# Reading a nanobody interface on NusB

An isoleucine set among the acidic and polar side chains of a helix marks this site on NusB, a transcription antitermination protein from Acetobacter. The binder is a 124-residue nanobody. Structures and effects on binding all come from computer prediction, not from experiment.

Target sequence: MAVQTHTPQRPRTAARLAAVQALFQIDQNADFADEVIQQFIIYRFNAEQAQLSYEEGCVPSPDVQLFDSVVKKALLHRGRITELLKETLPETWPVERLDPVLRALFMASMGELLENSIPAPVLINEYMDIAHGFFSGDEPKLVNGVLDTITTKLQADTKGHNAD

Starting nanobody: QVQLQQSGGGLVQAGGSLRLSCAASGRTSGIAFTGWFRQAPGKEREFVGGIYISRGRLTYADSVRGRFTISRDDAKATVYLQMNSLKPEDTAVYYCATLALIYYGGGYYWKMIWGQGTQVTVSS

Co-folded model of the target and the binder:
Amino acid sequence: MAVQTHTPQRPRTAARLAAVQALFQIDQNADFADEVIQQFIIYRFNAEQAQLSYEEGCVPSPDVQLFDSVVKKALLHRGRITELLKETLPETWPVERLDPVLRALFMASMGELLENSIPAPVLINEYMDIAHGFFSGDEPKLVNGVLDTITTKLQADTKGHNAD
Amino acid sequence: QVQLQQSGGGLVQAGGSLRLSCAASGRTSGIAFTGWFRQAPGKEREFVGGIYISRGRLTYADSVRGRFTISRDDAKATVYLQMNSLKPEDTAVYYCATLALIYYGGGYYWKMIWGQGTQVTVSS
Repeated sequence: MAVQTHTPQRPRTAARLAAVQALFQIDQNADFADEVIQQFIIYRFNAEQAQLSYEEGCVPSPDVQLFDSVVKKALLHRGRITELLKETLPETWPVERLDPVLRALFMASMGELLENSIPAPVLINEYMDIAHGFFSGDEPKLVNGVLDTITTKLQADTKGHNAD
Repeated sequence: QVQLQQSGGGLVQAGGSLRLSCAASGRTSGIAFTGWFRQAPGKEREFVGGIYISRGRLTYADSVRGRFTISRDDAKATVYLQMNSLKPEDTAVYYCATLALIYYGGGYYWKMIWGQGTQVTVSS
């Protein structure tokens, strides 16, 4: 890994990219998720910022917290995510045949969508940027279409259950 | 919070041995990883070795594998780095570091906590 001399230009996007990579590693190597998360924090995030005091007025790193949150949300919702992907992908593209990086990208993005803590268009744009970093073919178009469809399904479900 | 106190270090002849200690105090129950990094003058800080606490899994940099050994004493909340067969290129400031969950602002957050550093000098 190259040592970064400064904070990345887009630290939130970099944290999400790291989360996709961690989920890919968990999926491909059957590694323990907690240790993969810890490994990424130890090796990938800037260790020199550890001199930031935990004393009064110092907040935890938002980038590390975002990374941790995205990985954990994906794993928490793994069953639901897989089900939604099967419902949304064409039958000619079963989830098992997806590129493993693309599958990890869907895990991360859909985990965040299910938590509904950030506006869906913002999340979709973030993961479109990440998809363009990994793929030069039609995969980003697939990502956009699938995430739009998932967002619509989730909004319809929320309105139907908020009748109380 | 977690505080780290390092001890050990100093000057030793090539081929010799030293043991470094990293004692944690405070809220140690959130510690997930404890390890050692080193930094020689003009070089970037590099990982030496560490232990993932939940399963006791040890990991070492290739440059020290077989020469350095990590162990722990859970009763003392202390992790040790036993350094054998020391070489002049092992000369560096050694930092212990822990990755811990800390309670802050109503939630739990990951934080790397660093010890103060100790000089290890290996003379030829």

That isoleucine is target I42, and nanobody residues F33 and L99 rest against it at the start. Numbering runs sequentially along each chain, not by an antibody scheme. Every mutation is in the nanobody, and each variant is built on and compared with the current lead, initially the starting design.

## L99V and Y104L

Problem: What happens when two CDR3 side chains shrink through L99V and Y104L?

Solution: Predicted binding is much weaker. In the lead, L99 lies against target Q38, I41 and I42, and Y104 against the target loop at C58, V59 and P60. The variant has no reliable placement. Smaller side chains may fail to reach these surfaces, but the two effects cannot be separated.

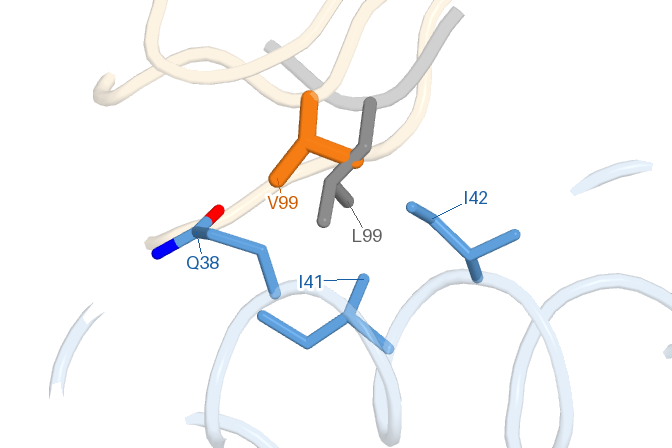
L99V near target Q38, I41 and I42, with the old side chain gray, the new one orange and target residues blue. Only one of the repeated predictions is pictured each time, with dashes for its possible hydrogen bonds; the description keeps to bonds found in a majority of the models.

## Y104L and M112L

Problem: How does the nanobody fare with Y104L and M112L, both in CDR3?

Solution: The pair is predicted to be strongly deleterious. The nanobody shifts, and position 104 trades target C58, V59 and P60 for Y54. Position 112, which only grazed target I42 and A50, now meets A47. Y104L appears in both variants so far, but never alone.

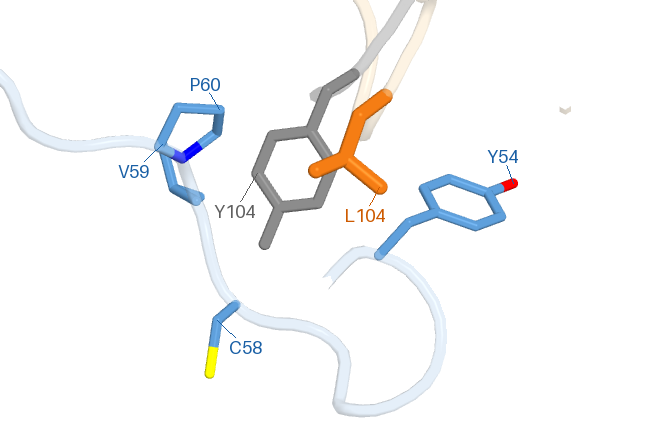
Y104L with target Y54, C58, V59 and P60.

## F33P

Problem: What does F33P in CDR1 do?

Solution: Predicted binding is far weaker. F33 rests on target I42, whereas the proline variant cannot be placed with confidence. Proline removes the broad aromatic face and constrains the backbone, and either could matter.

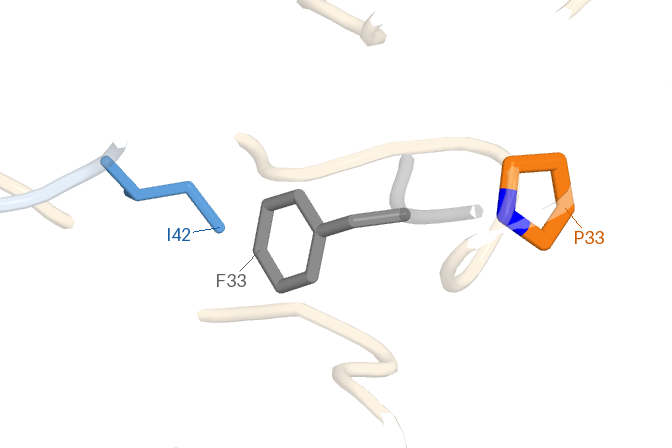
F33P beside target I42, with the variant overlaid on the lead's pose.

## F33D and R57K

Problem: What follows from combining F33D with R57K in CDR2?

Solution: This combination is predicted to be highly deleterious. The lead has F33 on target I42 and a salt bridge from R57 to target E35, but the variant's pose is uncertain. Lysine keeps the positive charge, so the likelier culprit is aspartate, a poor partner for isoleucine.

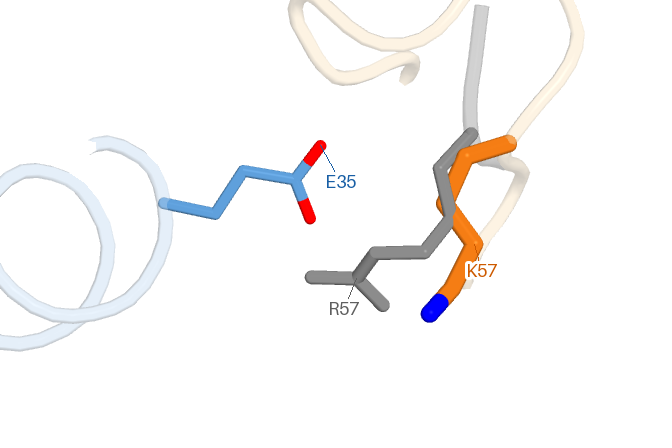
R57K near target E35, with the variant superposed on the lead's pose.

## S54K

Problem: What is the effect of S54K in CDR2?

Solution: Predicted binding is stronger, and this variant becomes the current lead. Serine hardly reaches target D34, while lysine forms a salt bridge with it. A long, positive side chain plausibly suits this acidic patch, already engaged by nanobody R55 and R57. Elsewhere, nanobody W110 gains contact with target V64, and Y104 loses target C58 and P60.

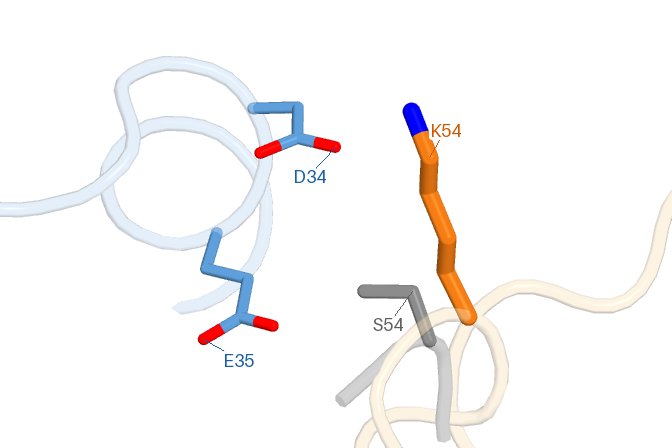
S54K with target D34 and E35.

## Y52A

Problem: How does Y52A in CDR2 affect the complex?

Solution: Predicted binding is much weaker. The Y52 ring lies along target E35 and Q38, and with alanine no dependable pose emerges. A methyl group probably cannot cover the surface that the ring does.

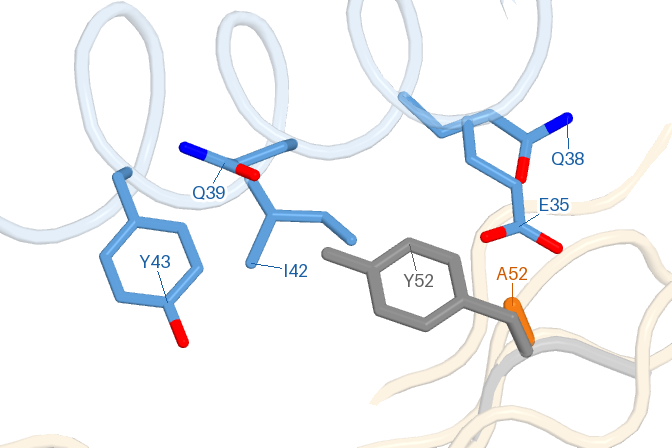
Y52A near target E35, Q38 and I42, with the variant placed on the lead's pose.

## M112T

Problem: What does M112T in CDR3 do?

Solution: The mutation is predicted to be strongly deleterious. In the current lead, M112 presses against target I42, while the threonine variant has no trustworthy placement. Short, branched and polar, threonine is likely a poor stand-in for flexible, nonpolar methionine.

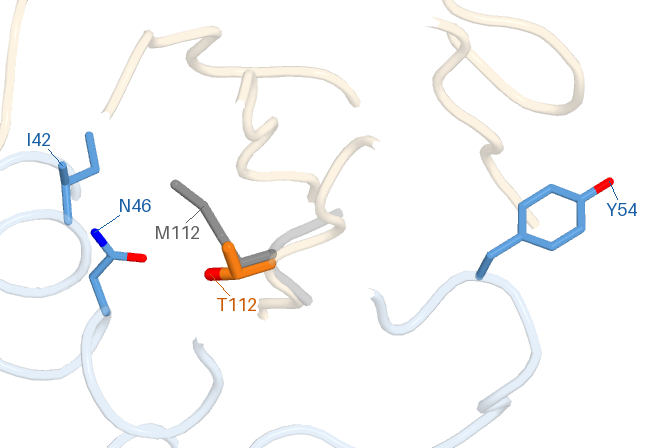
M112T with target I42, N46 and Y54.

## F33N and R57F

Problem: What results from F33N together with R57F?

Solution: Predicted binding is far weaker. Asparagine takes away the ring that meets target I42, and phenylalanine removes the charge that pairs with target E35. The pose becomes uncertain, and either loss could be responsible.

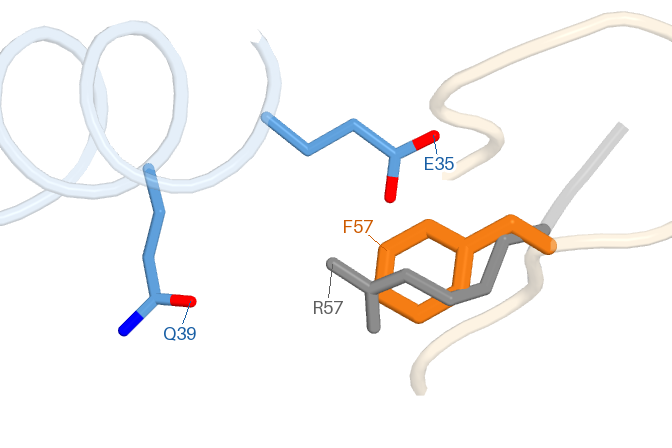
R57F near target E35 and Q39, with the variant overlaid on the lead's pose.

## Y52T

Problem: How does the nanobody respond to Y52T?

Solution: Threonine is predicted to be highly deleterious here. Tyrosine's packing against target E35 and Q38 gives way to an unresolved binding arrangement. Threonine has a hydroxyl too, which suggests that tyrosine's reach and flat ring are what count.

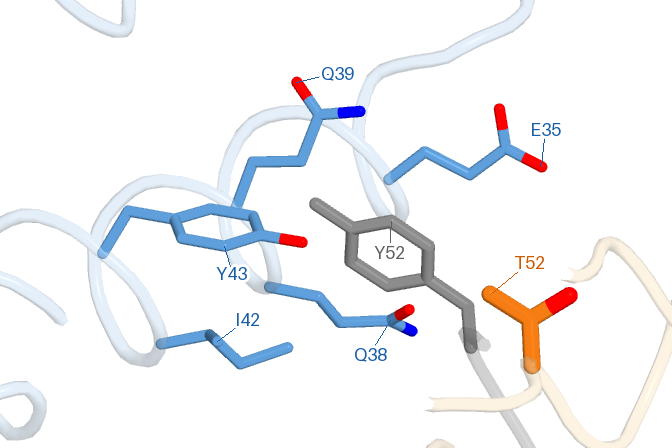
Y52T with target E35, Q38, Q39, I42 and Y43.

## L99F

Problem: What happens when L99F enlarges this CDR3 side chain?

Solution: Predicted binding is much weaker. Leucine sits against target Q38, I41 and I42, but phenylalanine ends up on target P121 and I124 in a different pose. The original niche may be too tight for a ring, so hydrophobicity alone seems insufficient.

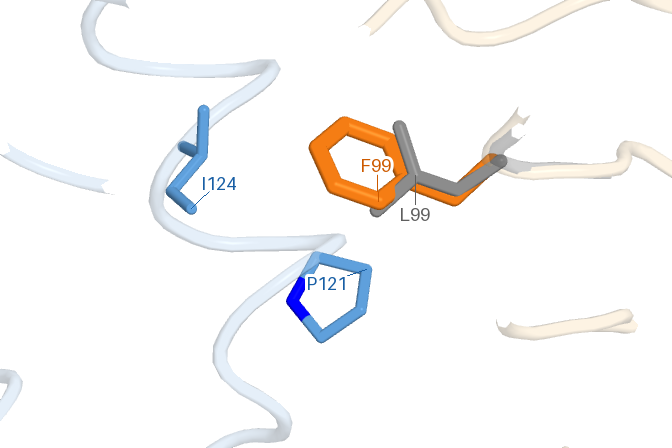
L99F near target P121 and I124, with the previous binder superposed on the new pose.

## R55Y and L99G

Problem: What is the outcome of R55Y in CDR2 combined with L99G?

Solution: Together they are predicted to be strongly deleterious. In the lead, R55 leans on target F32 and forms salt bridges with D34 and E35, which tyrosine cannot do. Glycine leaves no side chain for target Q38, I41 and I42. No convincing pose remains, and the blame cannot be divided.

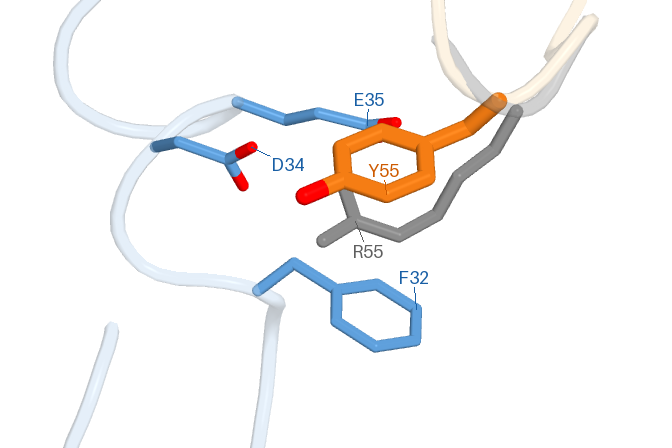
R55Y near target F32, D34 and E35, with the variant placed on the lead's pose.

## Y52W and Y109D

Problem: How do Y52W and the CDR3 mutation Y109D perform together?

Solution: Predicted binding is far weaker. The lead's Y52 covers target E35 and Q38, and its Y109 touches target V59 and Q65, but the variant has no settled placement. Tryptophan may be too bulky, or aspartate may give up useful packing, so a larger ring at 52 is not ruled out.

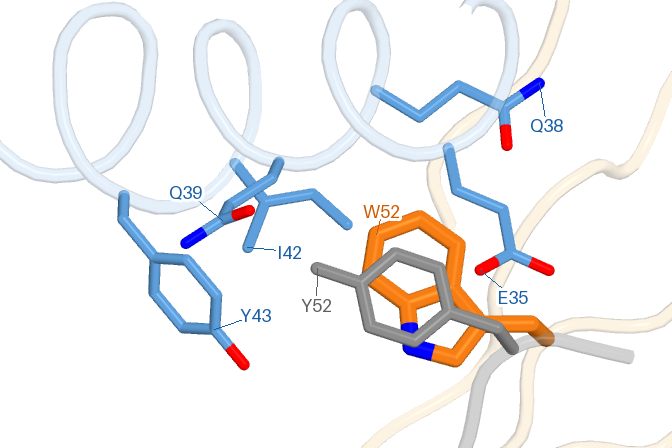
Y52W with target E35, Q38, Q39, I42 and Y43.

## L99R and K111L

Problem: What do L99R and K111L do to CDR3?

Solution: The pair is predicted to be highly deleterious, and its pose is unreliable. K111 only brushes target G57, C58 and P60, whereas L99 nestles against target Q38, I41 and I42. Placing a long, charged arginine beside those isoleucines is the more probable cause.

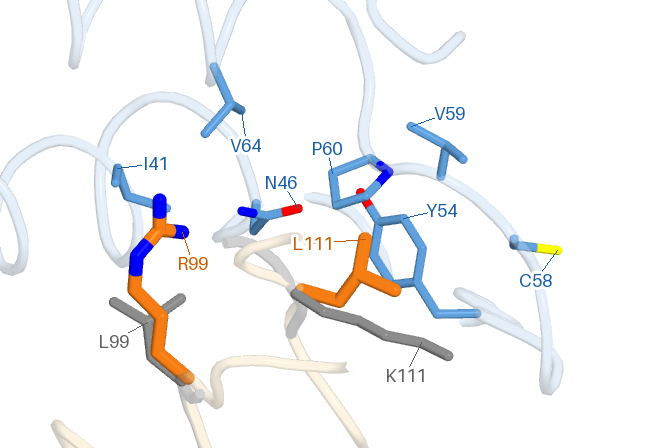
L99R and K111L near target I41, C58 and P60, with the variant overlaid on the lead's pose.

## F33R and R55Y

Problem: What comes of pairing F33R with R55Y?

Solution: Predicted binding is much weaker. In a new pose, position 33 leaves target I42, lies against A50, Q51 and Y54, and hydrogen-bonds to Q51 and the A47 backbone. Position 55 gives up target F32 and the salt bridges to D34 and E35 for packing on Y43. The new contacts apparently do not compensate for the old ones.

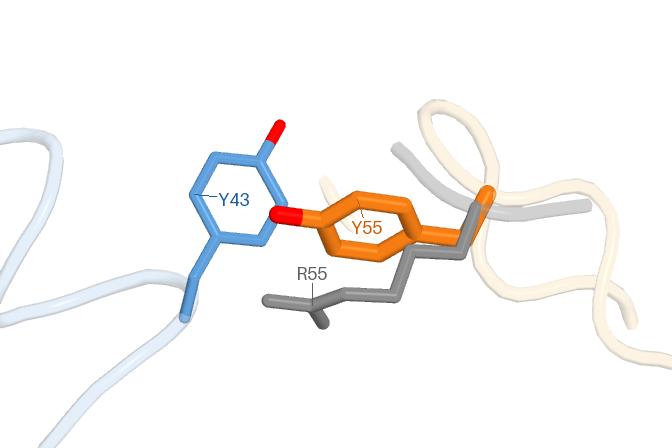
R55Y near target Y43, with the previous binder superposed on the new pose.

## L101Q and K111D

Problem: What is the effect of L101Q and K111D, both in CDR3?

Solution: The pair is predicted to be beneficial, and this variant becomes the current lead, retaining S54K. Position 101 has no consistent target contact before or after. Position 111 goes from skimming target G57, C58 and P60 to skimming F45 and C58. These contacts do not explain the gain, and neither mutation can be credited alone.

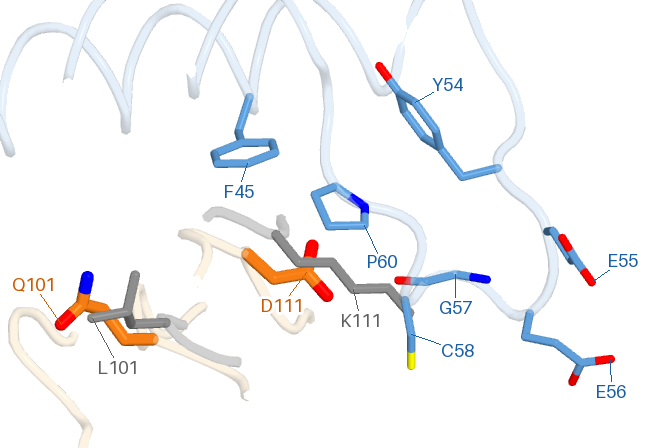
K111D and L101Q, shown with target F45, G57, C58 and P60.

## R57H and D111M

Problem: How does the design change with R57H and D111M?

Solution: Predicted binding is weaker. At 57, the salt bridge to target E35 becomes a hydrogen bond. At 111, methionine settles on target C58 and P60, where aspartate made only glancing contact with F45 and C58. The lost charge pair may outweigh the added packing, or aspartate may itself be useful.

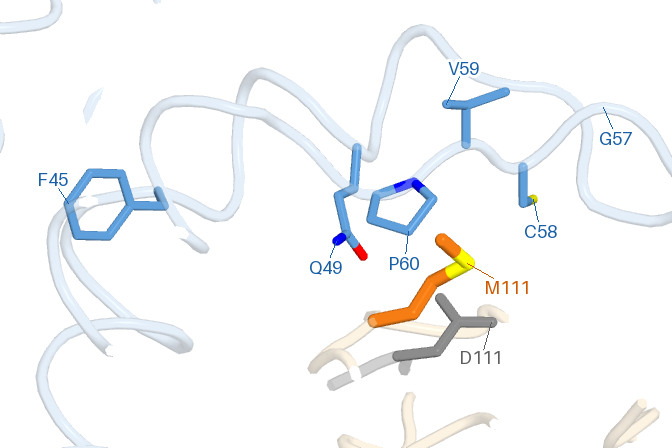
D111M with target F45, C58, V59 and P60.

## Y52S

Problem: What does Y52S do in this background?

Solution: Serine is predicted to be strongly deleterious. The ring against target E35 and Q38 is gone, and the nanobody cannot be positioned reliably. As with alanine and threonine, the side chain is probably too small.

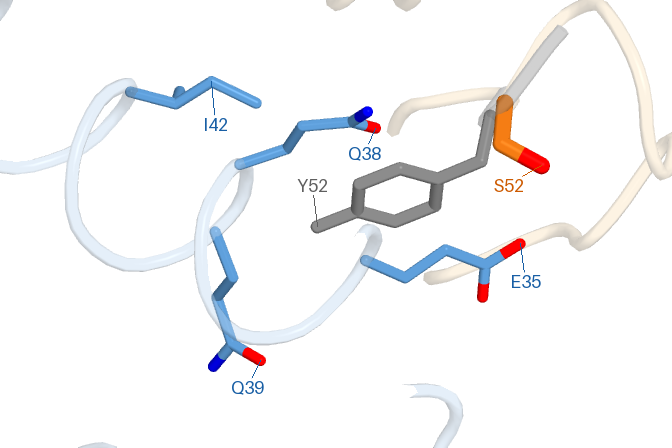
Y52S near target E35, Q38, Q39 and I42, with the variant placed on the lead's pose.

## What this target wants from a binder

The best design carries S54K, L101Q and K111D. Its predicted binding is much stronger than that of the starting nanobody, and its interface is modelled with confidence.

Final nanobody: QVQLQQSGGGLVQAGGSLRLSCAASGRTSGIAFTGWFRQAPGKEREFVGGIYIKRGRLTYADSVRGRFTISRDDAKATVYLQMNSLKPEDTAVYYCATLAQIYYGGGYYWDMIWGQGTQVTVSS

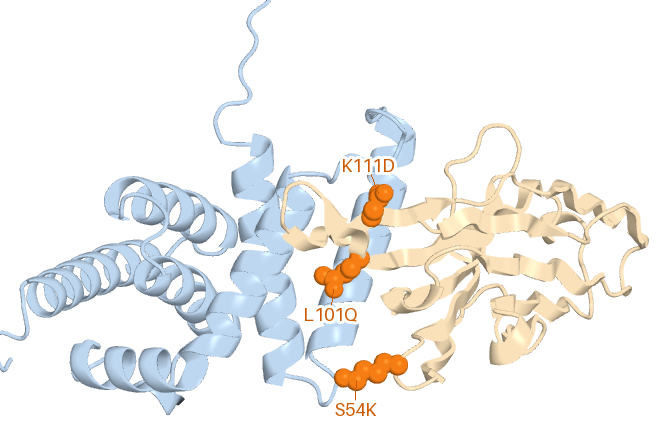
The whole final complex, with the target pale blue, the nanobody pale orange and side chains that differ from the start as orange spheres.

The predictions favor close-fitting nonpolar side chains around target I42: phenylalanine at nanobody position 33, leucine at 99 and methionine at 112, the last two also reaching target F45. They also favor tyrosine at 52, lying across target E35 and Q38. A single mutation at each of these positions greatly weakens predicted binding.

At target D34 and E35, the predictions favor positive charge from nanobody K54, R55 and R57. The evidence is clearest for K54, since the arginines change only alongside other mutations. Q101 and D111 are favored as a pair, for reasons that remain unclear.

In the final model, nanobody Y104 and Y109 rest on target P60, while W110 lies against target Q38 and I41 and hydrogen-bonds to Q65 and D68. Framework residues F37, R45 and W114 meet target N46, and F47 meets target Y43. None of these nanobody positions is tested alone.

The predictions argue against small residues at 52, proline at 33, phenylalanine at 99 and threonine at 112. Paired mutations also caution against polar or charged side chains at 33, shrinking or charging position 99, and removing the positive charges that face the target's acidic patch.